# Mutating a minibinder against SecD

The target is the preprotein translocase subunit SecD from Candidatus Peregrinibacteria.

Target sequence: MRRSLSIAVATMTLLTGCGGSVSTYHLQLDTEDPSRLTLLSLAVMRVVERRLQSVGEEIRGLDISQKEAGPELSFSVETQAASDLLQEDLTAPFALRIMRTAKEKEIPTIEAEGHGGFVETGVQEEHLEWVEASEERDNKGRITLAFTKDGRELMRKVFRENVGKNIGLFVRGRLVAKLQVDTAELKDDVIITGIPSAELARVFADDVNVGLYVTFTPLP

Starting minibinder sequence: VAKFVLKKAEELLEKKVKSGKFSEEYIEKFRKKVEKWRKEVEGINSEEADLAISYYMYTRLDIFKRYE

In silico complex, binder last:
Amino acid sequence: MRRSLSIAVATMTLLTGCGGSVSTYHLQLDTEDPSRLTLLSLAVMRVVERRLQSVGEEIRGLDISQKEAGPELSFSVETQAASDLLQEDLTAPFALRIMRTAKEKEIPTIEAEGHGGFVETGVQEEHLEWVEASEERDNKGRITLAFTKDGRELMRKVFRENVGKNIGLFVRGRLVAKLQVDTAELKDDVIITGIPSAELARVFADDVNVGLYVTFTPLP
Amino acid sequence: VAKFVLKKAEELLEKKVKSGKFSEEYIEKFRKKVEKWRKEVEGINSEEADLAISYYMYTRLDIFKRYE
């Protein structure tokens, strides 16, 4: 019984002149967990909305519907330029790396401005299971990184080897979080606190979870 | 990091204004976003905030850079 959630949103669309174009994507969600499917569908809609708001476009008709071939994302934007930019962004390869601070004479594989050089640890996107965003007191955001079984084993090694040093979380080559390793012993999850708001934590979690599980294929 | 990204956003705004290729409406929308970002950067009081706000701004700035 894996035919599960249909999210139907009634959409009233008024076409206002010649500036609109409809964008349609097939969505491949790499999970069969019904609760993850729902969370990912909502995250996709938030990611798309946030990206279009970035270019000043008014989004219309944003919807995910179940089609014979699977879920299908649709929306319209006024300009082809915005449609093309969003397509490039949504279909770009996802990459995530956990990296350690480069040692004094070590050649870093990446430099983060103001944070120094970092080198690979071997922990990558396939080792991350889920990112949870939540609210702390003071309306601050919290991010919890849950790892796969293999990822947790690798992260235990990272913690043992880097006590007193920093590790960095990189998404598509950009440092997005830095954590000092205070103990050699890793519990189950890695927790990042002090995010300025729960909304920013959600932005990050949505970007990562969609990157981990969702493949966008443009449709004609 | 956030201060650096904000400086890049301000430089991009100046470049778009000088080009004359963009409507007053577009320029004003972008100017408002940069001003909102400036206020957020001024409120940064931790490394976590700096990195989170920097990531948010970078993803937006990249799109603005490419948007004609």
């Amino acid at each position: 019984m894996r035919r599960s959630l249909s999210i139907a949103v009634a959409t009233m669309t008024l076409l206002t002149g010649c500036g609109g174009s409809v964008s349609t994507y097939h969505l491949q969600l790499d999970t069969e967990d019904p609760s993850r499917l729902t969370l990912l569908s909502l995250a996709v809609m938030r990611v798309v909305e946030r990206r279009l708001q970035s270019v000043g476009e008014e989004i219309r008709g944003l919807d995910i519907s179940q089609k014979e071939a699977g879920p299908e994302l649709s929306f319209s934007v006024e300009t082809q330029a915005a449609s093309d930019l969003l397509q490039e962004d949504l279909t770009a390869p996802f990459a995530l790396r956990i990296m350690r601070t480069a040692k004094e004479k070590e050649i870093p594989t990446i430099e983060a401005e103001g944070h120094g050089g970092f080198v690979e640890t071997g922990v990558q996107e396939e080792h991350l299971e889920w990112v949870e965003a939540s609210e702390e007191r003071d309306n601050k955001g919290r991010i919890t990184l849950a790892f796969t079984k293999d990822g947790r084993e690798l992260m235990r090694k990272v913690f043992r080897e880097n006590v007193g040093k920093n590790i960095g979380l990189f998404v598509r080559g950009r440092l997005v979080a830095k954590l000092q390793v205070d103990t050699a012993e890793l519990k189950d999850d890695v927790i990042i606190t002090g995010i300025p708001s729960a909304e920013l934590a959600r932005v990050f979690a949505d970007d990562v979870n969609v990157g981990l599980y969702v493949t966008f294929t443009p449709l004609p | 990091v956030a201060k650096f990204v904000l400086k890049k956003a301000e430089e991009l705004l100046e470049k778009k204004v000088k080009s004359g290729k963009f409507s007053e409406e577009y320029i004003e929308k972008f100017r408002k976003k940069v001003e909102k970002w400036r206020k957020e950067v001024e409120g940064i009081n931790s490394e976590e905030a700096d990195l989170a706000i920097s990531y948010y701004m970078y993803t937006r700035l990249d799109i603005f850079k490419r948007y004609e």

Every structure and outcome here comes from computational prediction, with no binding measured.

## Mutant 1

Do A to T at binder position 49 and R to H at position 66 together improve or spoil binding?

Prediction: They tend to spoil it. In the starting design, A49 on helix 3 rests against target P196, while R66 lies against target L85 and forms a salt bridge with E88. The mutant cannot be placed reliably on the target, so its contacts are unknown and neither mutation can be singled out. The starting design stays.

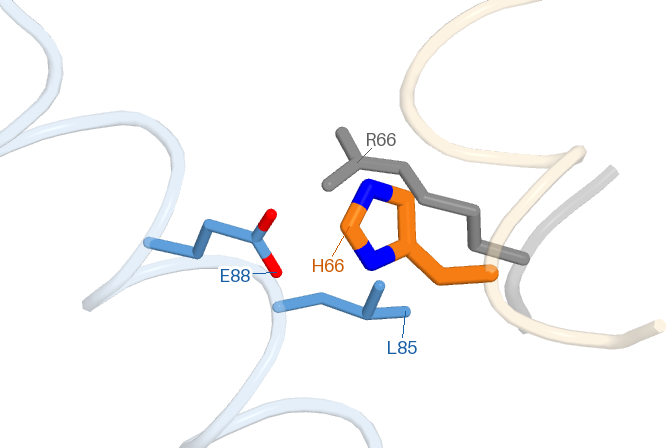
R to H at position 66, with the old side chain in gray, the new one in orange, and target L85 and E88 in blue. In every panel, a dashed line is a polar contact in that particular model; the discussion ignores those that don't recur across predictions.

## Mutant 2

Is R to F at position 60 likely to hurt the interaction?

Prediction: No, it should help greatly. The arginine on helix 3 hydrogen-bonds to target S54 but puts a positive charge near target R51. Phenylalanine lies against target Q53 and S54 and bonds to S54 through the backbone. Replacing charge repulsion with a neutral ring plausibly explains the gain, and F60 is carried forward.

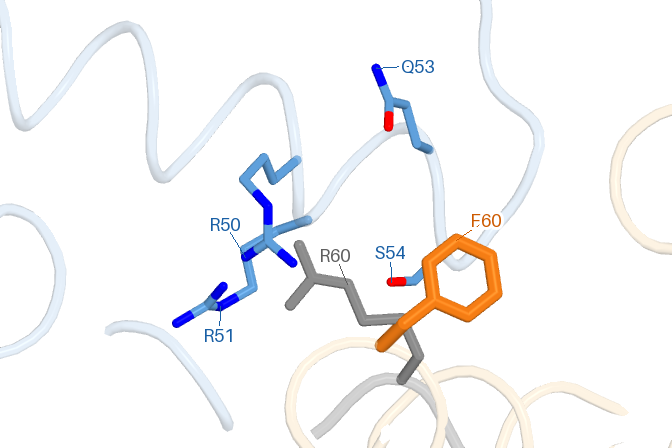
R to F at position 60, with target R50, R51, Q53 and S54.

## Mutant 3

Do S to N at position 23 and E to V at position 47 raise affinity?

Prediction: No, computed affinity is about unchanged. Binder position 23, in a loop, has no lasting target contact either way. Binder E47 hydrogen-bonds to target H115 and pairs with K178, whereas valine only grazes them. Those polar contacts appear dispensable in this combination. Neither mutation is kept.

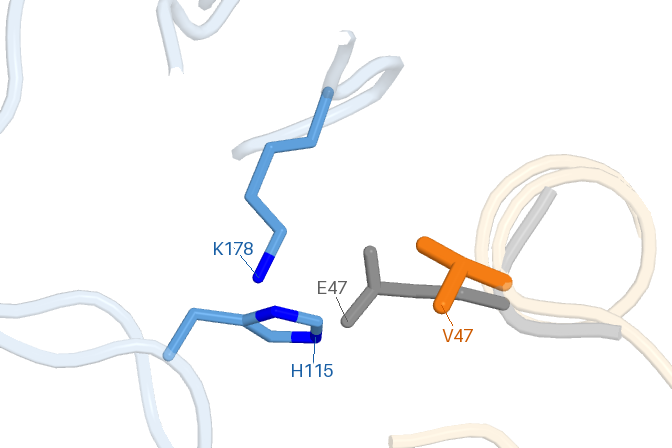
E to V at position 47, with target H115 and K178.

## Mutant 4

Does F to K at position 4 strengthen the binder's hold?

Prediction: Yes, modelled binding strengthens. The phenylalanine on helix 1 makes no persistent contact, but lysine forms a salt bridge with target E113. A long, positive side chain suits this acidic loop residue and probably accounts for the benefit. Binder K29 also gains a hydrogen bond to the backbone of target G56. K4 joins F60 in the best design so far.

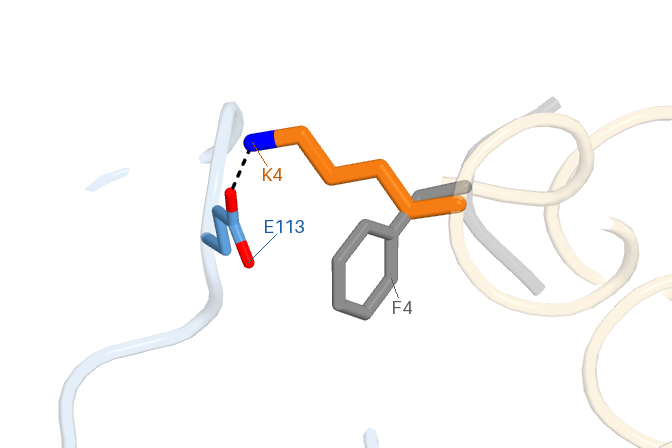
F to K at position 4, with target E113.

## Mutant 5

Does Y to N at position 58 affect binding?

Prediction: It doesn't appear to. Both side chains reach from helix 3 to touch target R174, which suggests that this contact does not require an aromatic ring. The design retains Y58.

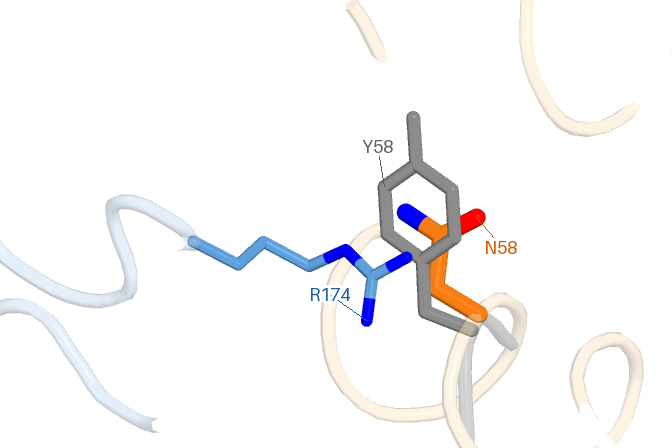
Y to N at position 58, with target R174.

## Mutant 6

Is binding improved or spoiled by E to A at position 47 with Y to F at position 67?

Prediction: It is likely spoiled. Alanine gives up the contact with target H115 and the salt bridge to K178. Near the binder's end, phenylalanine still meets target V55, A82 and L85, but loses A81 and the hydrogen bond to T79. Since mutant 3 tolerates losing the K178 bridge, the missing tyrosine hydroxyl is a reasonable suspect, though it is not tested alone. Both mutations are dropped.

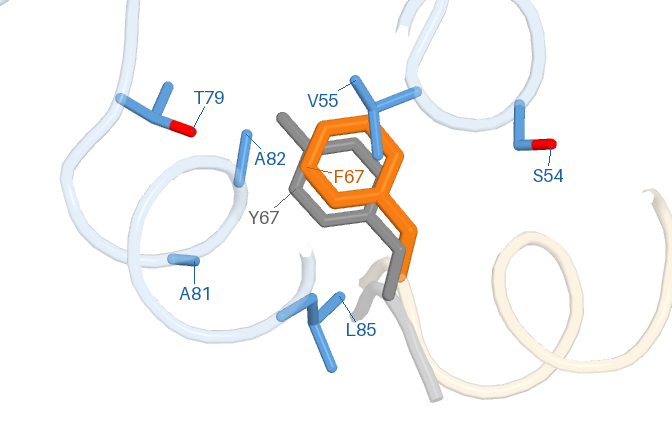
Y to F at position 67, with target V55, T79, A81, A82 and L85.

## Mutant 7

Would Y to G at position 56 hurt the interaction?

Prediction: No, it probably stays the same. The tyrosine on helix 3 lies against target R50, L200 and V203, while glycine only brushes L200. The contacts do not explain why removing so much side chain costs so little. Y56 stays.

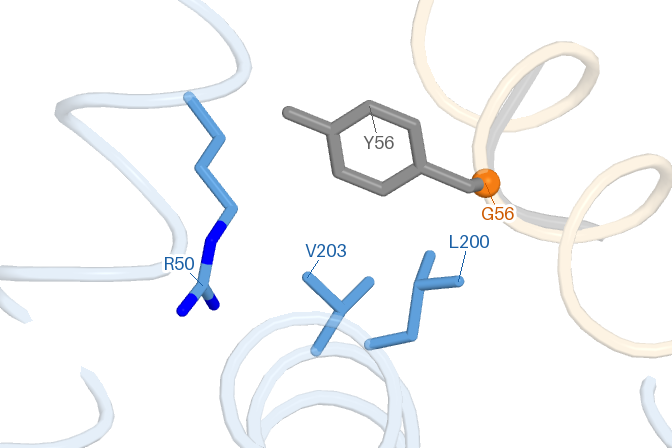
Y to G at position 56, with target R50, L200 and V203.

## Mutant 8

Is F to H at position 60 a gain-of-affinity mutation?

Prediction: No, it reduces expected affinity. Histidine hydrogen-bonds to target S54 but lacks phenylalanine's close fit against Q53 and S54. Binder K29 also loses its bond to target G56. A smaller, more polar ring seems to cover this stretch of target helix less well, and F60 remains.

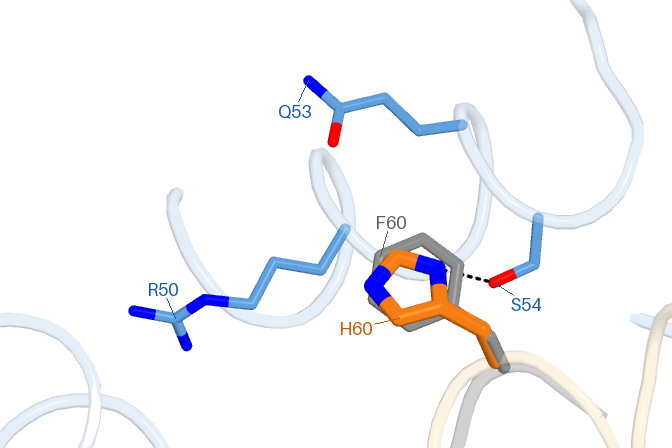
F to H at position 60, with target R50, Q53 and S54.

## Mutant 9

Do S to Q at position 46 and E to L at position 47 tighten the binder's grip?

Prediction: No, modelled binding gets weaker. Binder loop position 46 only skims target G194 with either residue. Leucine touches target K178 but cannot pair with its charge and loses H115, while binder K29 loses its bond to target G56. Valine at 47 is tolerated in mutant 3, so the missing salt bridge is an incomplete explanation. Neither mutation is kept.

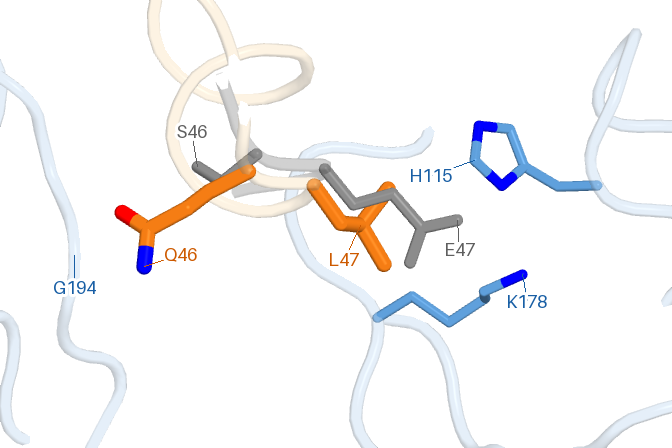
E to L at position 47 and S to Q at position 46, with target H115, K178 and G194.

## Mutant 10

Do E to Q at position 47 and L to M at position 51 affect binding?

Prediction: They seem to, with computed binding weakening. Binder residue 47 shifts from target H115 and K178 to L179 and the backbone of Q180. Binder L51 nestles against target H115, L175, V176 and A177, whereas methionine keeps A177 and reaches toward I192 and F204. Binder K4 also loses target E113, and R66 gains a bridge to target D89. This suggests a wider rearrangement that cannot be assigned to either mutation. Both are discarded.

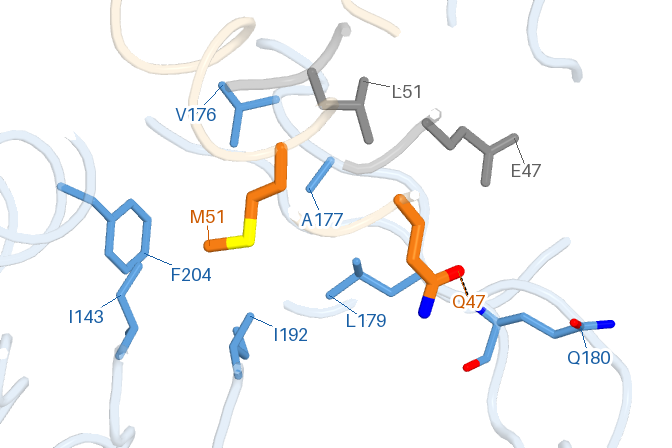
L to M at position 51 and E to Q at position 47, with target V176, A177, L179, Q180, I192 and F204.

## Mutant 11

Do D to T at position 50 and D to N at position 62 tend to improve or spoil binding?

Prediction: They are expected to spoil it badly. On helix 3, D50 only grazes target H115, while D62 forms a salt bridge with target R174. Neither replacement holds a target contact. Losing the charge pair may matter, but an effect of position 50 on the binder's own helix is also possible. Both aspartates stay.

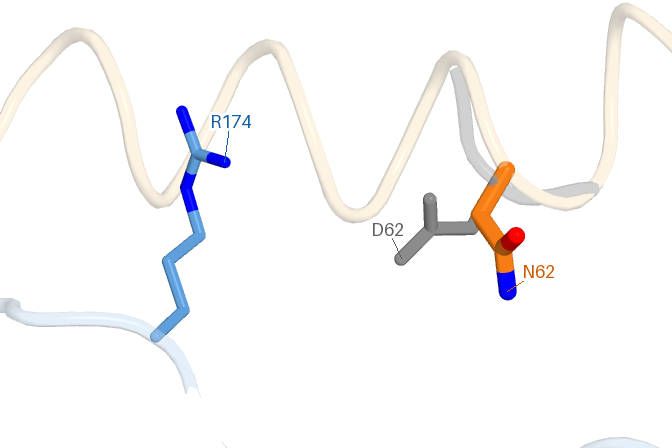
D to N at position 62, with target R174.

## Mutant 12

Is K to R at position 33 likely to harm the interaction?

Prediction: No, it probably changes little. Either side chain on helix 2 makes only glancing contact with target Q53, and the positive charge is preserved, so there seems little to gain or lose. K33 stays.

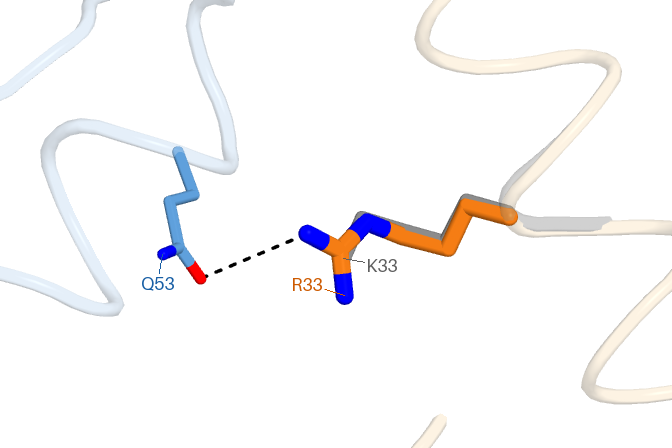
K to R at position 33, with target Q53.

## Mutant 13

Does Y to L at position 26 increase affinity?

Prediction: No, expected affinity is about the same. Both residues sit on helix 2 against target G56, so leucine appears an adequate substitute at this loop. New contacts elsewhere, including binder F30 with target V55 and binder I63 with target L85, bring no clear benefit. The mutation is not carried forward.

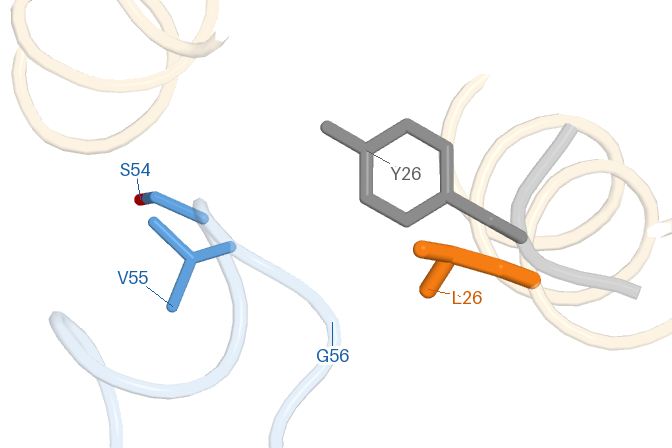
Y to L at position 26, with target S54, V55 and G56.

## Mutant 14

Does D to P at position 50 strengthen the hold on the target?

Prediction: No, modelled binding gets much weaker. Aspartate only brushes target H115, and proline only brushes V176, so direct contacts explain little. Proline lacks a backbone NH and may distort the early part of helix 3. Changes elsewhere fit a shifted pose, as binder K4 loosens against target E113 and binder E47 against target H115. D50 remains.

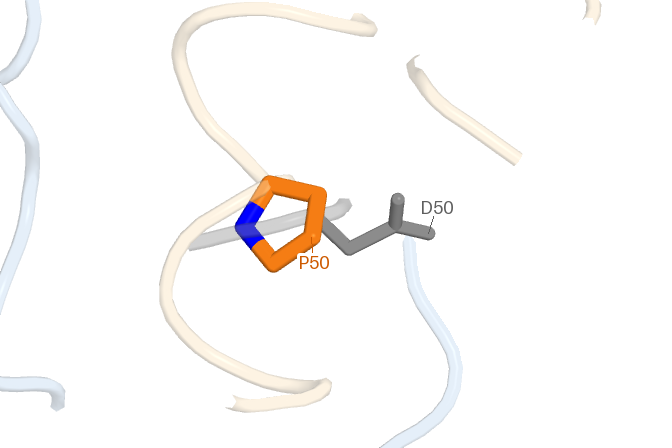
D to P at position 50, with the old binder laid onto the new pose and no target residue near enough to draw.

## Mutant 15

Does F to L at position 60 make a difference to binding?

Prediction: It seems to, as computed binding weakens sharply. Leucine makes a backbone hydrogen bond with target S54 but does not reproduce the ring's fit against Q53 and S54. The salt bridges from binder K29 to target E58 and from binder D62 to target R174 also disappear. Hydrophobicity alone appears insufficient without phenylalanine's broad, flat shape. F60 is retained.

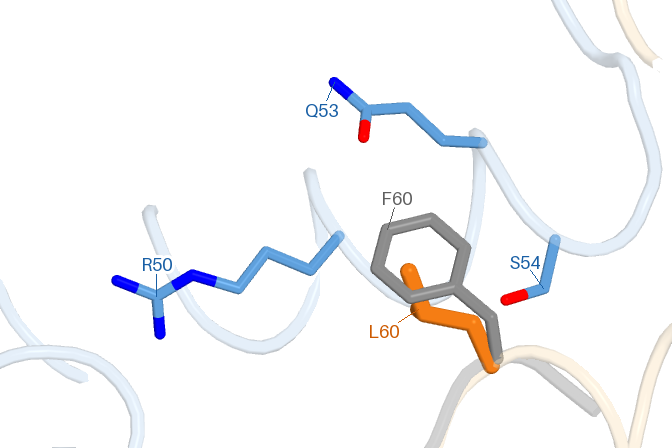
F to L at position 60, with target R50, Q53 and S54.

## Mutant 16

Do Y to V at position 55 and F to I at position 64 improve binding or spoil it?

Prediction: They seem to do neither. Binder Y55 touches target V171, V176 and F204 and hydrogen-bonds to D207, while valine keeps only V176. Further along helix 3, isoleucine meets target S54 more closely than phenylalanine does. That contact and others, such as binder T59 with target V203, may offset the loss. Neither mutation is kept.

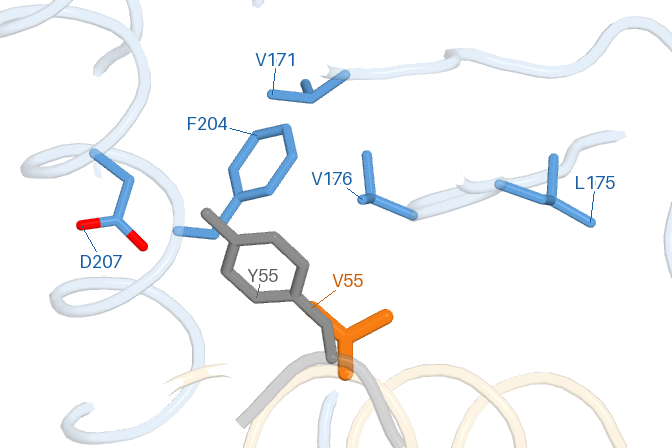
Y to V at position 55, with target V171, V176, F204 and D207.

## Mutant 17

Are Y to H at position 26 and E to Q at position 48 likely to hurt the interaction?

Prediction: No, they should help. Histidine stays against target G56 and adds a hydrogen bond to its backbone. On helix 3, E48 only skims target T193 and G194, whereas glutamine settles against A177, I192, G194 and I195 and bonds to the backbone of V176 and K178. A neutral amide is easier to bury than a carboxylate and can both donate and accept hydrogen bonds, which may suit this strand. The two mutations cannot be credited separately, and both are kept.

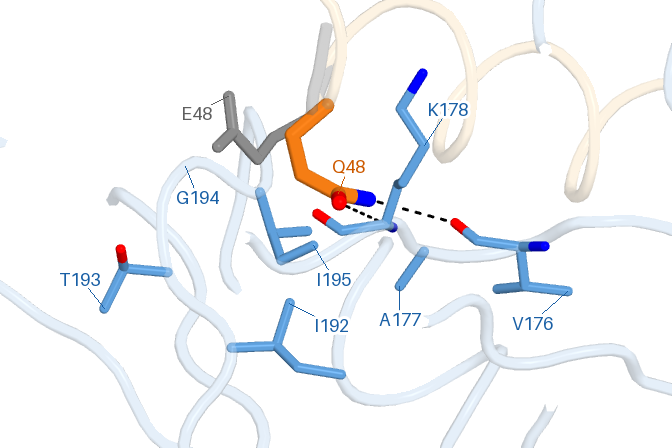
E to Q at position 48, with target V176, A177, K178 and I192 through I195.

## What the target wants from a binder

Mutant 17 is the best design overall and is predicted to bind far better than the start. It carries F to K at position 4, Y to H at position 26, E to Q at position 48 and R to F at position 60.

Final sequence: VAKKVLKKAEELLEKKVKSGKFSEEHIEKFRKKVEKWRKEVEGINSEQADLAISYYMYTFLDIFKRYE

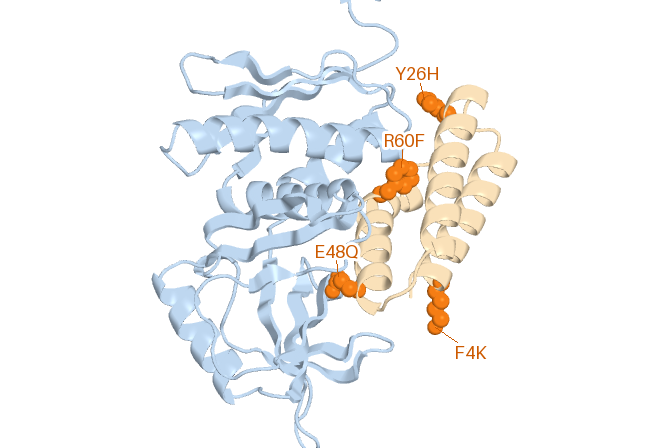
The whole final complex, with the target in pale blue, the binder in pale orange and the side chains that differ from the start as orange spheres.

The predictions most clearly favor a nonpolar aromatic ring at binder position 60, against target Q53 and S54. They also favor a positive side chain at position 4, facing target E113, and the pair H26 and Q48, whose polar groups bond to the target's backbone.

Helix 3 and the binder's tail carry most of the modelled interface. The predictions support keeping leucine at 51 against the target strand around V176, an acid at 62 opposite target R174, and tyrosine at 67 near target T79 and L85, though each is changed only alongside another mutation. Glutamate is the cautious choice at 47, where the evidence is mixed. Positions 33, 56 and 58 tolerate the replacements tried, as do 55 and 64 when changed together.

The predictions favor avoiding arginine, histidine and leucine at binder position 60, and proline at position 50, where even a residue with little target contact appears able to upset the interface.